Q: What are the target and the starting design, and how do they sit together?

A: The target is an AD domain-containing protein from land plants (Embryophyta), possibly just one domain of it.

Target: MESAGSAGREFAEGCKLQIKTTLGDHIEGHVLTYDRSTNIVVIQEGDSVDGRRNLRFLKTTLVKDVKLVGHVQDAFDLKYSQTDMKSLRDREEAAIKQAEAEAERIGVGVSTEAQDIFDALSKTLPCRWDKTTILVMNDVFVKHPYIPESVIGGAPAANERVRKVLEEERKRLQNRGVVL

Starting design, a 68-residue minibinder: SLEEFLAQIALLFRRILERFYGASPDEFRNATVTVKAEEGGRRFRIEIRNPDLKDLPFNVTVDVAPPN

Structure prediction before any mutation:
């Protein structure tokens, strides 16, 4: 059953409504939007509690009575909090940092085998490319041809840890048929 | 069907986020959506949590027809 024959006018954006539903509920809030294709009105209820947004999605067939009790002049005033914008900026910054980190995992001018070795080391140890050199844990260098003897630059214990991991990973790659 | 109805609700909710809160559909790719039926199926509470967005929690209440 259609609401009181004035659904579009009664559910205009920014109207503050008191709604009595066929379920016996009373709802008071501002209309954010009314979707005629689904017959759903979306109402922002009351004041925010604990910073959450309280949205009520209500099929207009459930509306028993509607009273217009006010309106806001600009629906935009219902939209943003500074918290929401900070969250969007934080997400954007994180995505940029992730893209930068991923770019450091692709070796430019290196063989497929070299990239395979890098990928294998990176499973266990933090790695990035420095030109054709693999930089491990920010202080150990693994240079072409990426063999245990090519591991230099770090403290003796760090070098040895990297050599052991490199030996194991090279063996695993050879067992898979990768020619090193 | 209930799945189709909830899909319509999700689509409408995403349009509200975009229009009134400046969010994009991609911002919810890691989101989890929980749906809880209440009052004998007359109401659905939908909570959307997104670990990539700190302060965009929503309480969504969807009122439907009385239980069949």
């Amino acid at each position: 059953m259609e609401s009181a024959g004035s659904a579009g006018r009664e559910f205009a954006e920014g109207c503050k409504l008191q709604i009595k539903t066929t379920l016996g509920d009373h709802i008071e809030g501002h209309v954010l939007t009314y979707d005629r294709s689904t017959n759903i009105v979306v109402i922002q209820e009351g004041d925010s509690v604990d910073g959450r947004r309280n949205l009520r999605f209500l099929k207009t067939t459930l509306v028993k009575d509607v009273k217009l009790v006010g309106h806001v002049q600009d629906a935009f005033d219902l939209k943003y909090s500074q918290t929401d914008m900070k969250s969007l900026r934080d997400r954007e910054e994180a995505a940029i940092k992730q893209a930068e980190a991923e770019a450091e995992r692709i070796g430019v001018g290196v063989s497929t085998e070299a990239q395979d070795i890098f990928d294998a080391l990176s499973k266990t140890l933090p790695c990035r490319w420095d030109k054709t050199t693999i930089l491990v844990m920010n202080d150990v260098f693994v240079k072409h041809p990426y063999i245990p003897e090519s591991v230099i630059g770090g403290a003796p214990a760090a070098n040895e840890r990297v050599r052991k991991v490199l030996e194991e990973e090279r063996k695993r790659l050879q067992n898979r048929g990768v020619v090193l | 069907s209930l799945e189709e109805f909830l899909a319509q609700i999700a689509l409408l909710f995403r349009r509200i986020l975009e229009r009134f809160y400046g969010a994009s559909p991609d911002e919810f790719r890691n989101a989890t959506v929980t749906v809880k039926a209440e009052e004998g199926g007359r109401r659905f509470r939908i909570e959307i949590r997104n670990p990539d967005l700190k302060d965009l929690p929503f309480n969504v209440t969807v009122d439907v027809a009385p239980p069949n």

Every structure and effect described here is computed, not measured. The binder's third strand pairs with the target's backbone at Arg53, Leu55 and Phe57. Its first helix lies across the target's sheet, covering Leu32, Ile40, Val42, Leu55 and Phe57, with salt bridges around the edges. This design is the initial reference, and each round modifies whichever design is best so far.

Q: How does p.Ile16Val affect the binder's recognition of the target?

A: Predicted recognition improves, and this becomes the reference. Ile16, in the binder's first helix, touches target Thr33, Val42 and Phe57; valine keeps only Val42. The pose shifts, bringing binder Ile9 against target Ile40 and binder Tyr21 against target Leu55. Losing a methyl group may let the helix settle better.

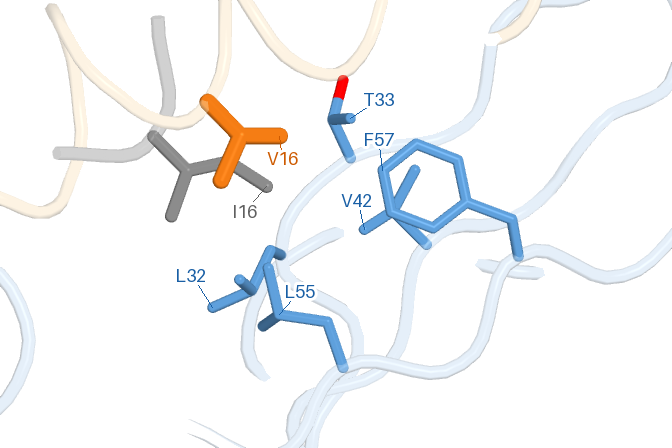
The p.Ile16Val site, with the old side chain gray, the new one orange, and target residues including Thr33, Val42 and Phe57 blue. In every panel, a dashed line is a polar contact in that particular model; only those that persist from model to model count as bonds in the text.

Q: Give a verdict on p.Val16His: tighter, looser, or the same binding?

A: Far looser in the prediction, so Val16 stays. Valine rests on target Val42, whereas the histidine variant cannot be placed with confidence. With valine also preferred to isoleucine, the likely lesson is that this spot suits a small nonpolar group and has little room for a polar ring.

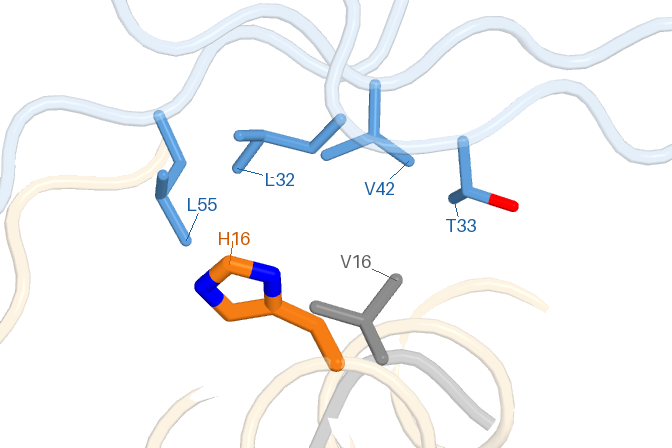
The p.Val16His site beside target Leu32, Thr33, Val42 and Leu55.

Q: Suppose p.Glu18Leu were introduced. What would happen to binding?

A: It is predicted to weaken, and the reference stands. Neither side chain at this helix position contacts the target steadily. Binder Phe5 and Ile9 both lose touch with target Ile40, so the effect may be indirect, though how it arises is unclear.

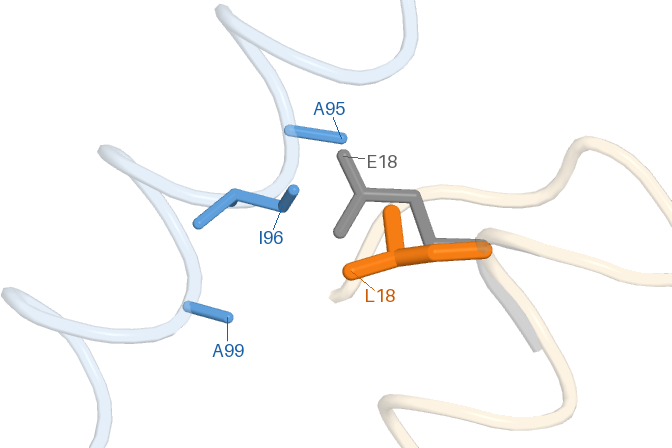
The p.Glu18Leu site with target Ala95, Ile96 and Ala99.

Q: What does p.Phe13Tyr do to recognition?

A: Modelled recognition suffers, so phenylalanine is kept. The binder's Phe13 sits in the helix against target Leu55 and Phe57; with tyrosine, the binder's placement becomes uncertain. The added hydroxyl plausibly lacks space or a hydrogen-bond partner on this greasy patch.

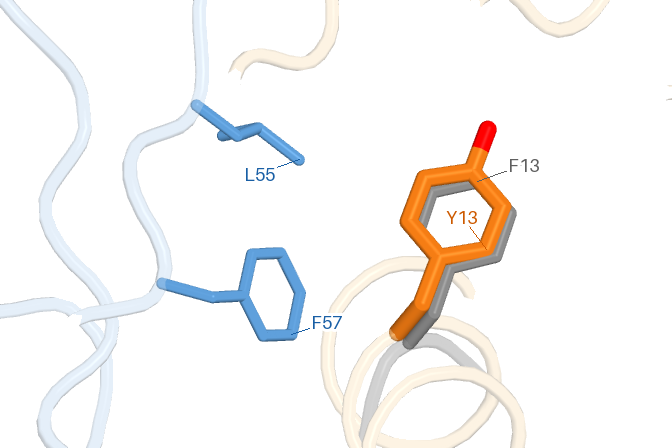
The p.Phe13Tyr site, overlaid on the earlier pose, with target Leu55 and Phe57.

Q: Is binding tighter, looser or the same with p.Ile9Val?

A: Tighter, as computed, making this the reference. The binder's Ile9 reaches from the helix to target Ile40 and Phe57, while valine touches only Phe57 in a shifted pose. As at position 16, a shorter branched side chain may seat the helix better despite touching less.

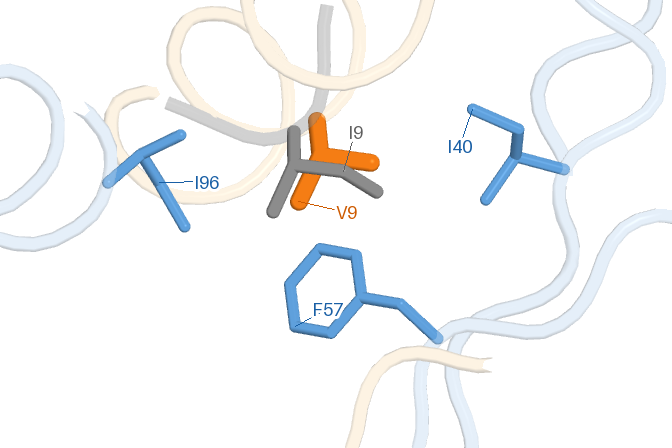
The p.Ile9Val site with target Ile40, Phe57 and Ile96.

Q: If the binder carried p.Phe28Trp, what would happen?

A: Binding is expected to improve, and the substitution is carried forward. Phe28, in a binder loop, has no lasting target contact, and tryptophan only grazes target Arg53. The pose moves, however, and binder Phe20 gains contact with target Leu78. The benefit may come from that repositioning more than from the larger ring's own contact.

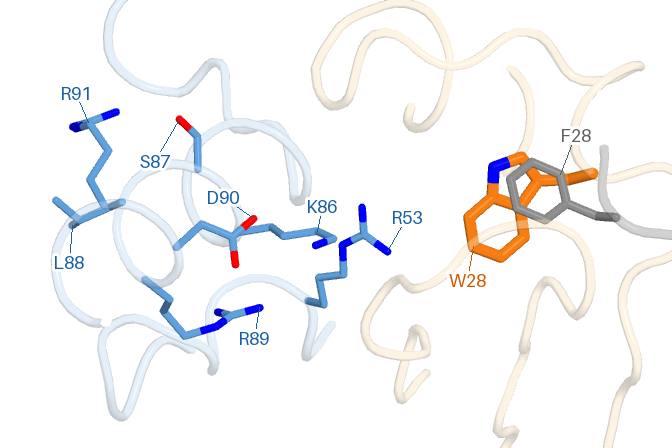
The p.Phe28Trp site with target Arg53 and the stretch from Lys86 to Arg91.

Q: How is recognition affected by p.Arg49Asp?

A: It suffers in the prediction, leaving the reference unchanged. In the binder's second strand, neither Arg49 nor its replacement now holds a target contact. The charge reversal comes with a shifted pose, in which binder Tyr21 loses its hydrogen bond to the target's Arg52 backbone, and binder Asp55 and Leu56 lose their polar links to target Arg53. Binder Tyr21 and Pro57 make new contacts nearby, which apparently do not compensate.

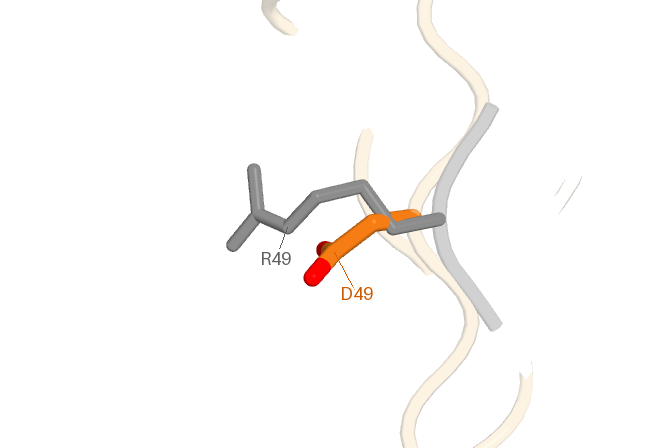
The p.Arg49Asp site, with no target residue close enough to draw.

Q: What is the verdict on p.Leu6Phe?

A: About the same predicted binding, so Leu6 remains. Neither residue at this binder helix position engages the target, which probably explains the indifference. Binder Arg43 picks up a contact with target Leu23, to no evident benefit.

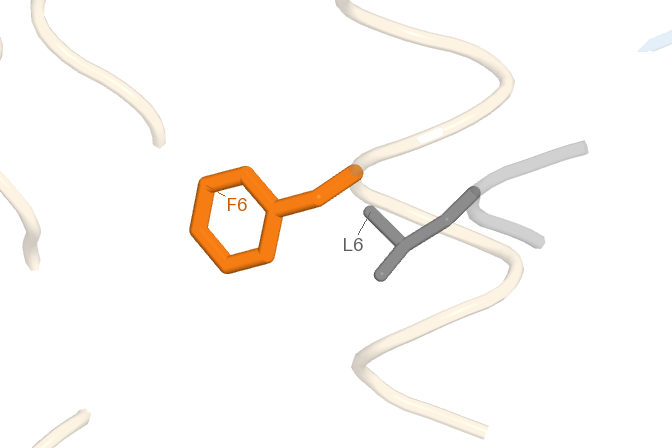
The p.Leu6Phe site, with no target residue within drawing range.

Q: Suppose the substitution were p.Tyr21Asn. What then?

A: Binding is computed to weaken, and Tyr21 stays. From the binder's helix, tyrosine hydrogen-bonds to target Gln44 and the Arg52 backbone, and lies against target Tyr80. Asparagine keeps none of this; although polar, it is probably too short. The pose shifts, binder Arg19 and Phe20 meet target Phe76, and binder Asp55 and Leu56 lose their bonds to target Arg53.

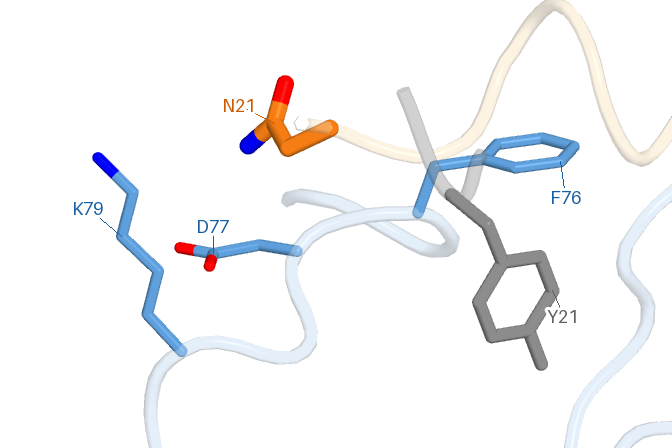
The p.Tyr21Asn site with target Phe76, Asp77 and Lys79.

Q: Does p.Asp55Gln change how well the binder recognises the target?

A: Predicted recognition looks essentially the same, and the reference holds. Asp55, in a binder loop, forms a salt bridge with target Arg53, which neutral glutamine merely brushes. That bridge therefore seems dispensable, and its loss alone is unlikely to explain the setbacks with p.Arg49Asp and p.Tyr21Asn.

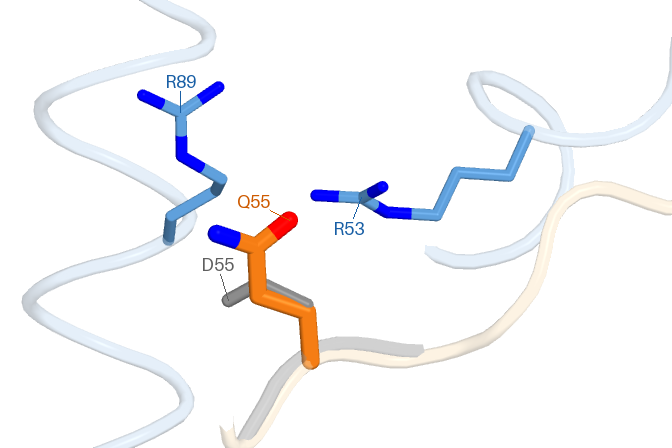
The p.Asp55Gln site with target Arg53 and Arg89.

Q: Tighter, looser or the same for p.Leu12Gln?

A: Looser, as modelled, so it is dropped. The binder's Leu12 lies in the helix against target Asp35, Ile40, Val42 and Phe57. Glutamine adds a hydrogen bond to Asp35 but loses Val42 as the pose shifts. That bond probably cannot repay the cost of putting an amide among nonpolar side chains.

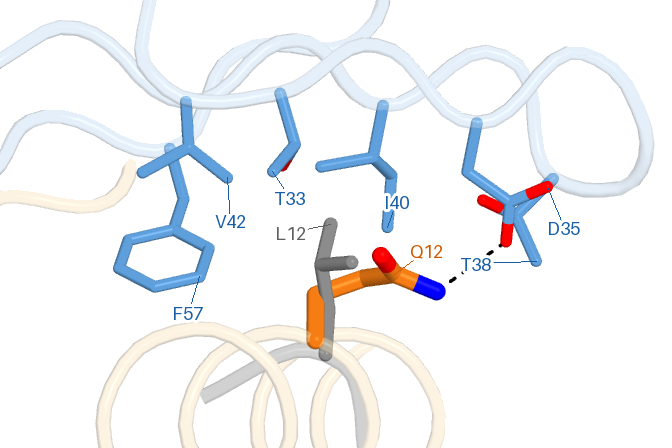
The p.Leu12Gln site with target Asp35, Ile40, Val42 and Phe57.

Q: What would p.Phe5Leu + p.Leu12Ile + p.Val60Leu do to binding?

A: It is predicted to improve, and all three enter the reference. In the binder's helix, Leu5 keeps phenylalanine's contact with target Lys59 but gives up Ile40. Ile12 retains target Asp35, Ile40 and Phe57 while losing Val42. In the third strand, Leu60 reaches target Leu55 as well as the Phe57 that valine touches. The pose shifts, and binder Arg45 no longer sits near the like-charged target Arg56.

No single substitution can take the credit. Still, isoleucine and glutamine both lose Val42, which suggests that staying nonpolar at position 12 matters more than that contact.

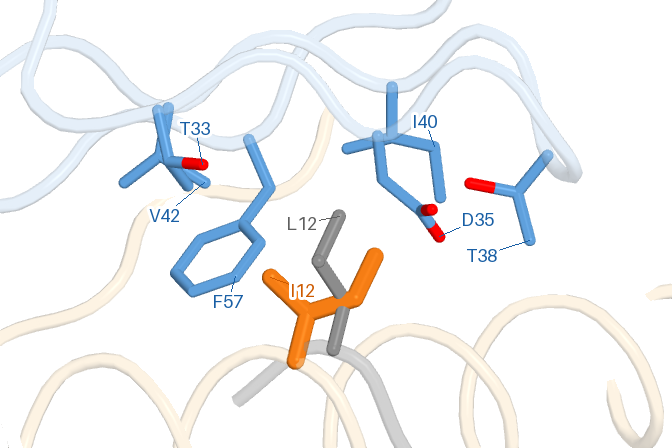
The p.Leu12Ile site with target Asp35, Ile40, Val42 and Phe57.

Q: How does p.Glu18Leu affect recognition in this reference?

A: Computed recognition is essentially unchanged, so Glu18 stays. Glutamate has no steady partner, while leucine now touches target Leu88. Binder Tyr21 and Asp63 also gain contacts with target Arg52 and Leu23, respectively. The same substitution is unfavorable in the earlier design, so its effect seems to depend on context, and extra contacts need not bring a gain.

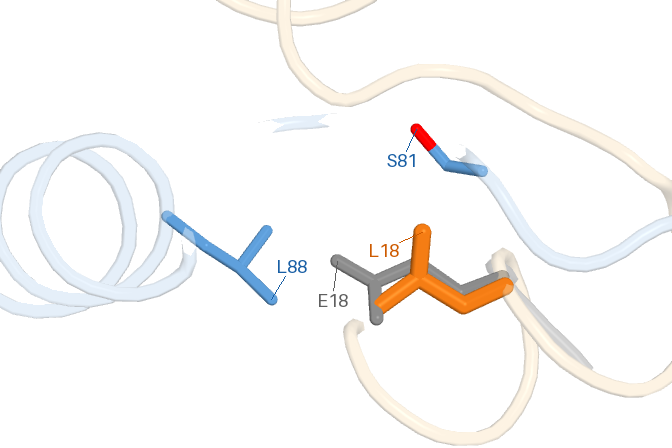
The p.Glu18Leu site with target Ser81 and Leu88.

Q: What is the verdict on p.Arg43Pro?

A: Much looser predicted binding, and the reference stands. Arg43, in the binder's second strand, forms a salt bridge with target Asp25, despite lying near the positive target Arg56. Proline only skims target Leu23. The pose shifts, and although some contacts form elsewhere, binder Phe13 leaves target Leu55 and binder Tyr21 loses its bond to the target's Arg52 backbone. Proline both removes the charge and lacks the backbone NH that strands use for pairing, so the lost bridge and a distorted sheet could each contribute.

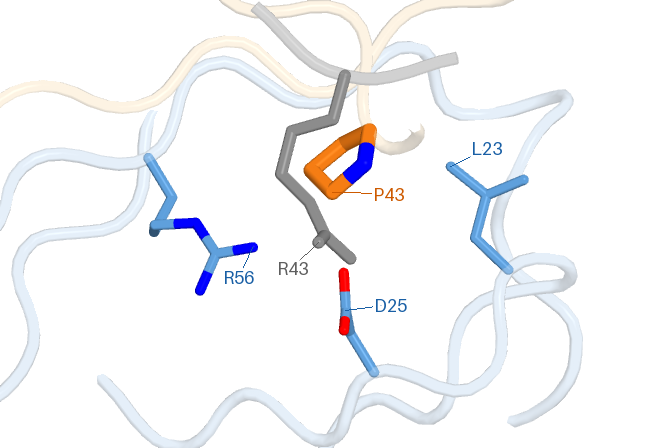
The p.Arg43Pro site with target Leu23, Asp25 and Arg56.

Q: Suppose p.Glu47Val + p.Ile48Val + p.Ala65Gly were introduced. What would happen?

A: Little change is expected, and none is adopted. Binder positions 47 and 48, in the second strand, have no stable target contact before or after. In a binder loop, Ala65 grazes target Leu62, and glycine grazes both Leu62 and Leu23. Target Leu23 also trades binder Pro66 for binder Arg42 and Asp63. These look like peripheral adjustments, though opposing effects could be cancelling.

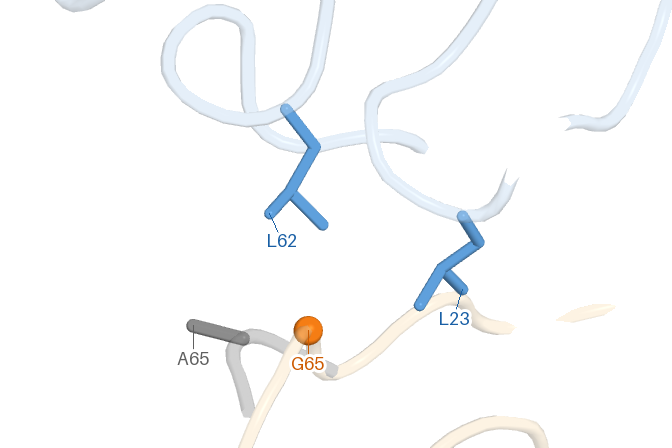
The p.Ala65Gly site with target Leu23 and Leu62.

Q: Which design comes out best overall?

A: The one carrying p.Phe5Leu + p.Ile9Val + p.Leu12Ile + p.Ile16Val + p.Phe28Trp + p.Val60Leu. It is predicted to bind far better than the start, with a confidently modelled interface.

Final design: SLEELLAQVALIFRRVLERFYGASPDEWRNATVTVKAEEGGRRFRIEIRNPDLKDLPFNLTVDVAPPN

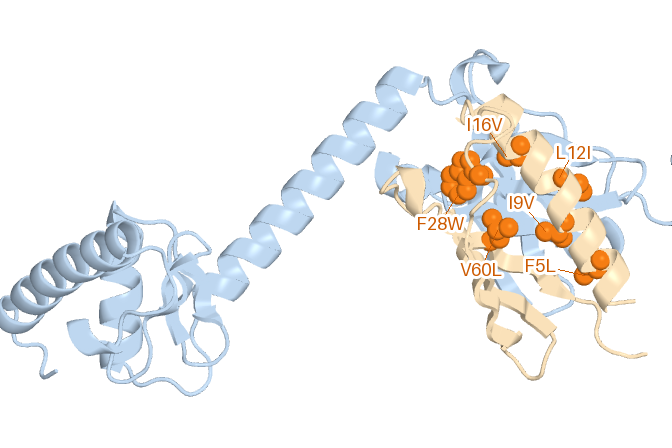
The final complex, with the target pale blue, the binder pale orange and the side chains that differ from the start as orange spheres.

Q: What does this target want from a binder?

A: The predictions favor a strand, binder residues 59 to 63, paired with the target's backbone from Arg53 to Phe57, beside a close nonpolar fit over target Ile40, Leu55 and Phe57. On the binder, that means small valines at 9 and 16, an aliphatic residue at 12 and phenylalanine at 13. Leucines at 5 and 60 are supported only in combination with Ile12.

Toward the edges, they favor binder Tyr21 reaching target Gln44 and the Arg52 backbone, binder Arg43 facing target Asp25, and tryptophan at 28, which accompanies binder Phe20 meeting target Leu78. They disfavor polar groups at binder positions 12, 13 and 16, a short side chain at 21, proline at 43 and aspartate at 49. Throughout, how the binder seats appears to matter more than how many residues it touches.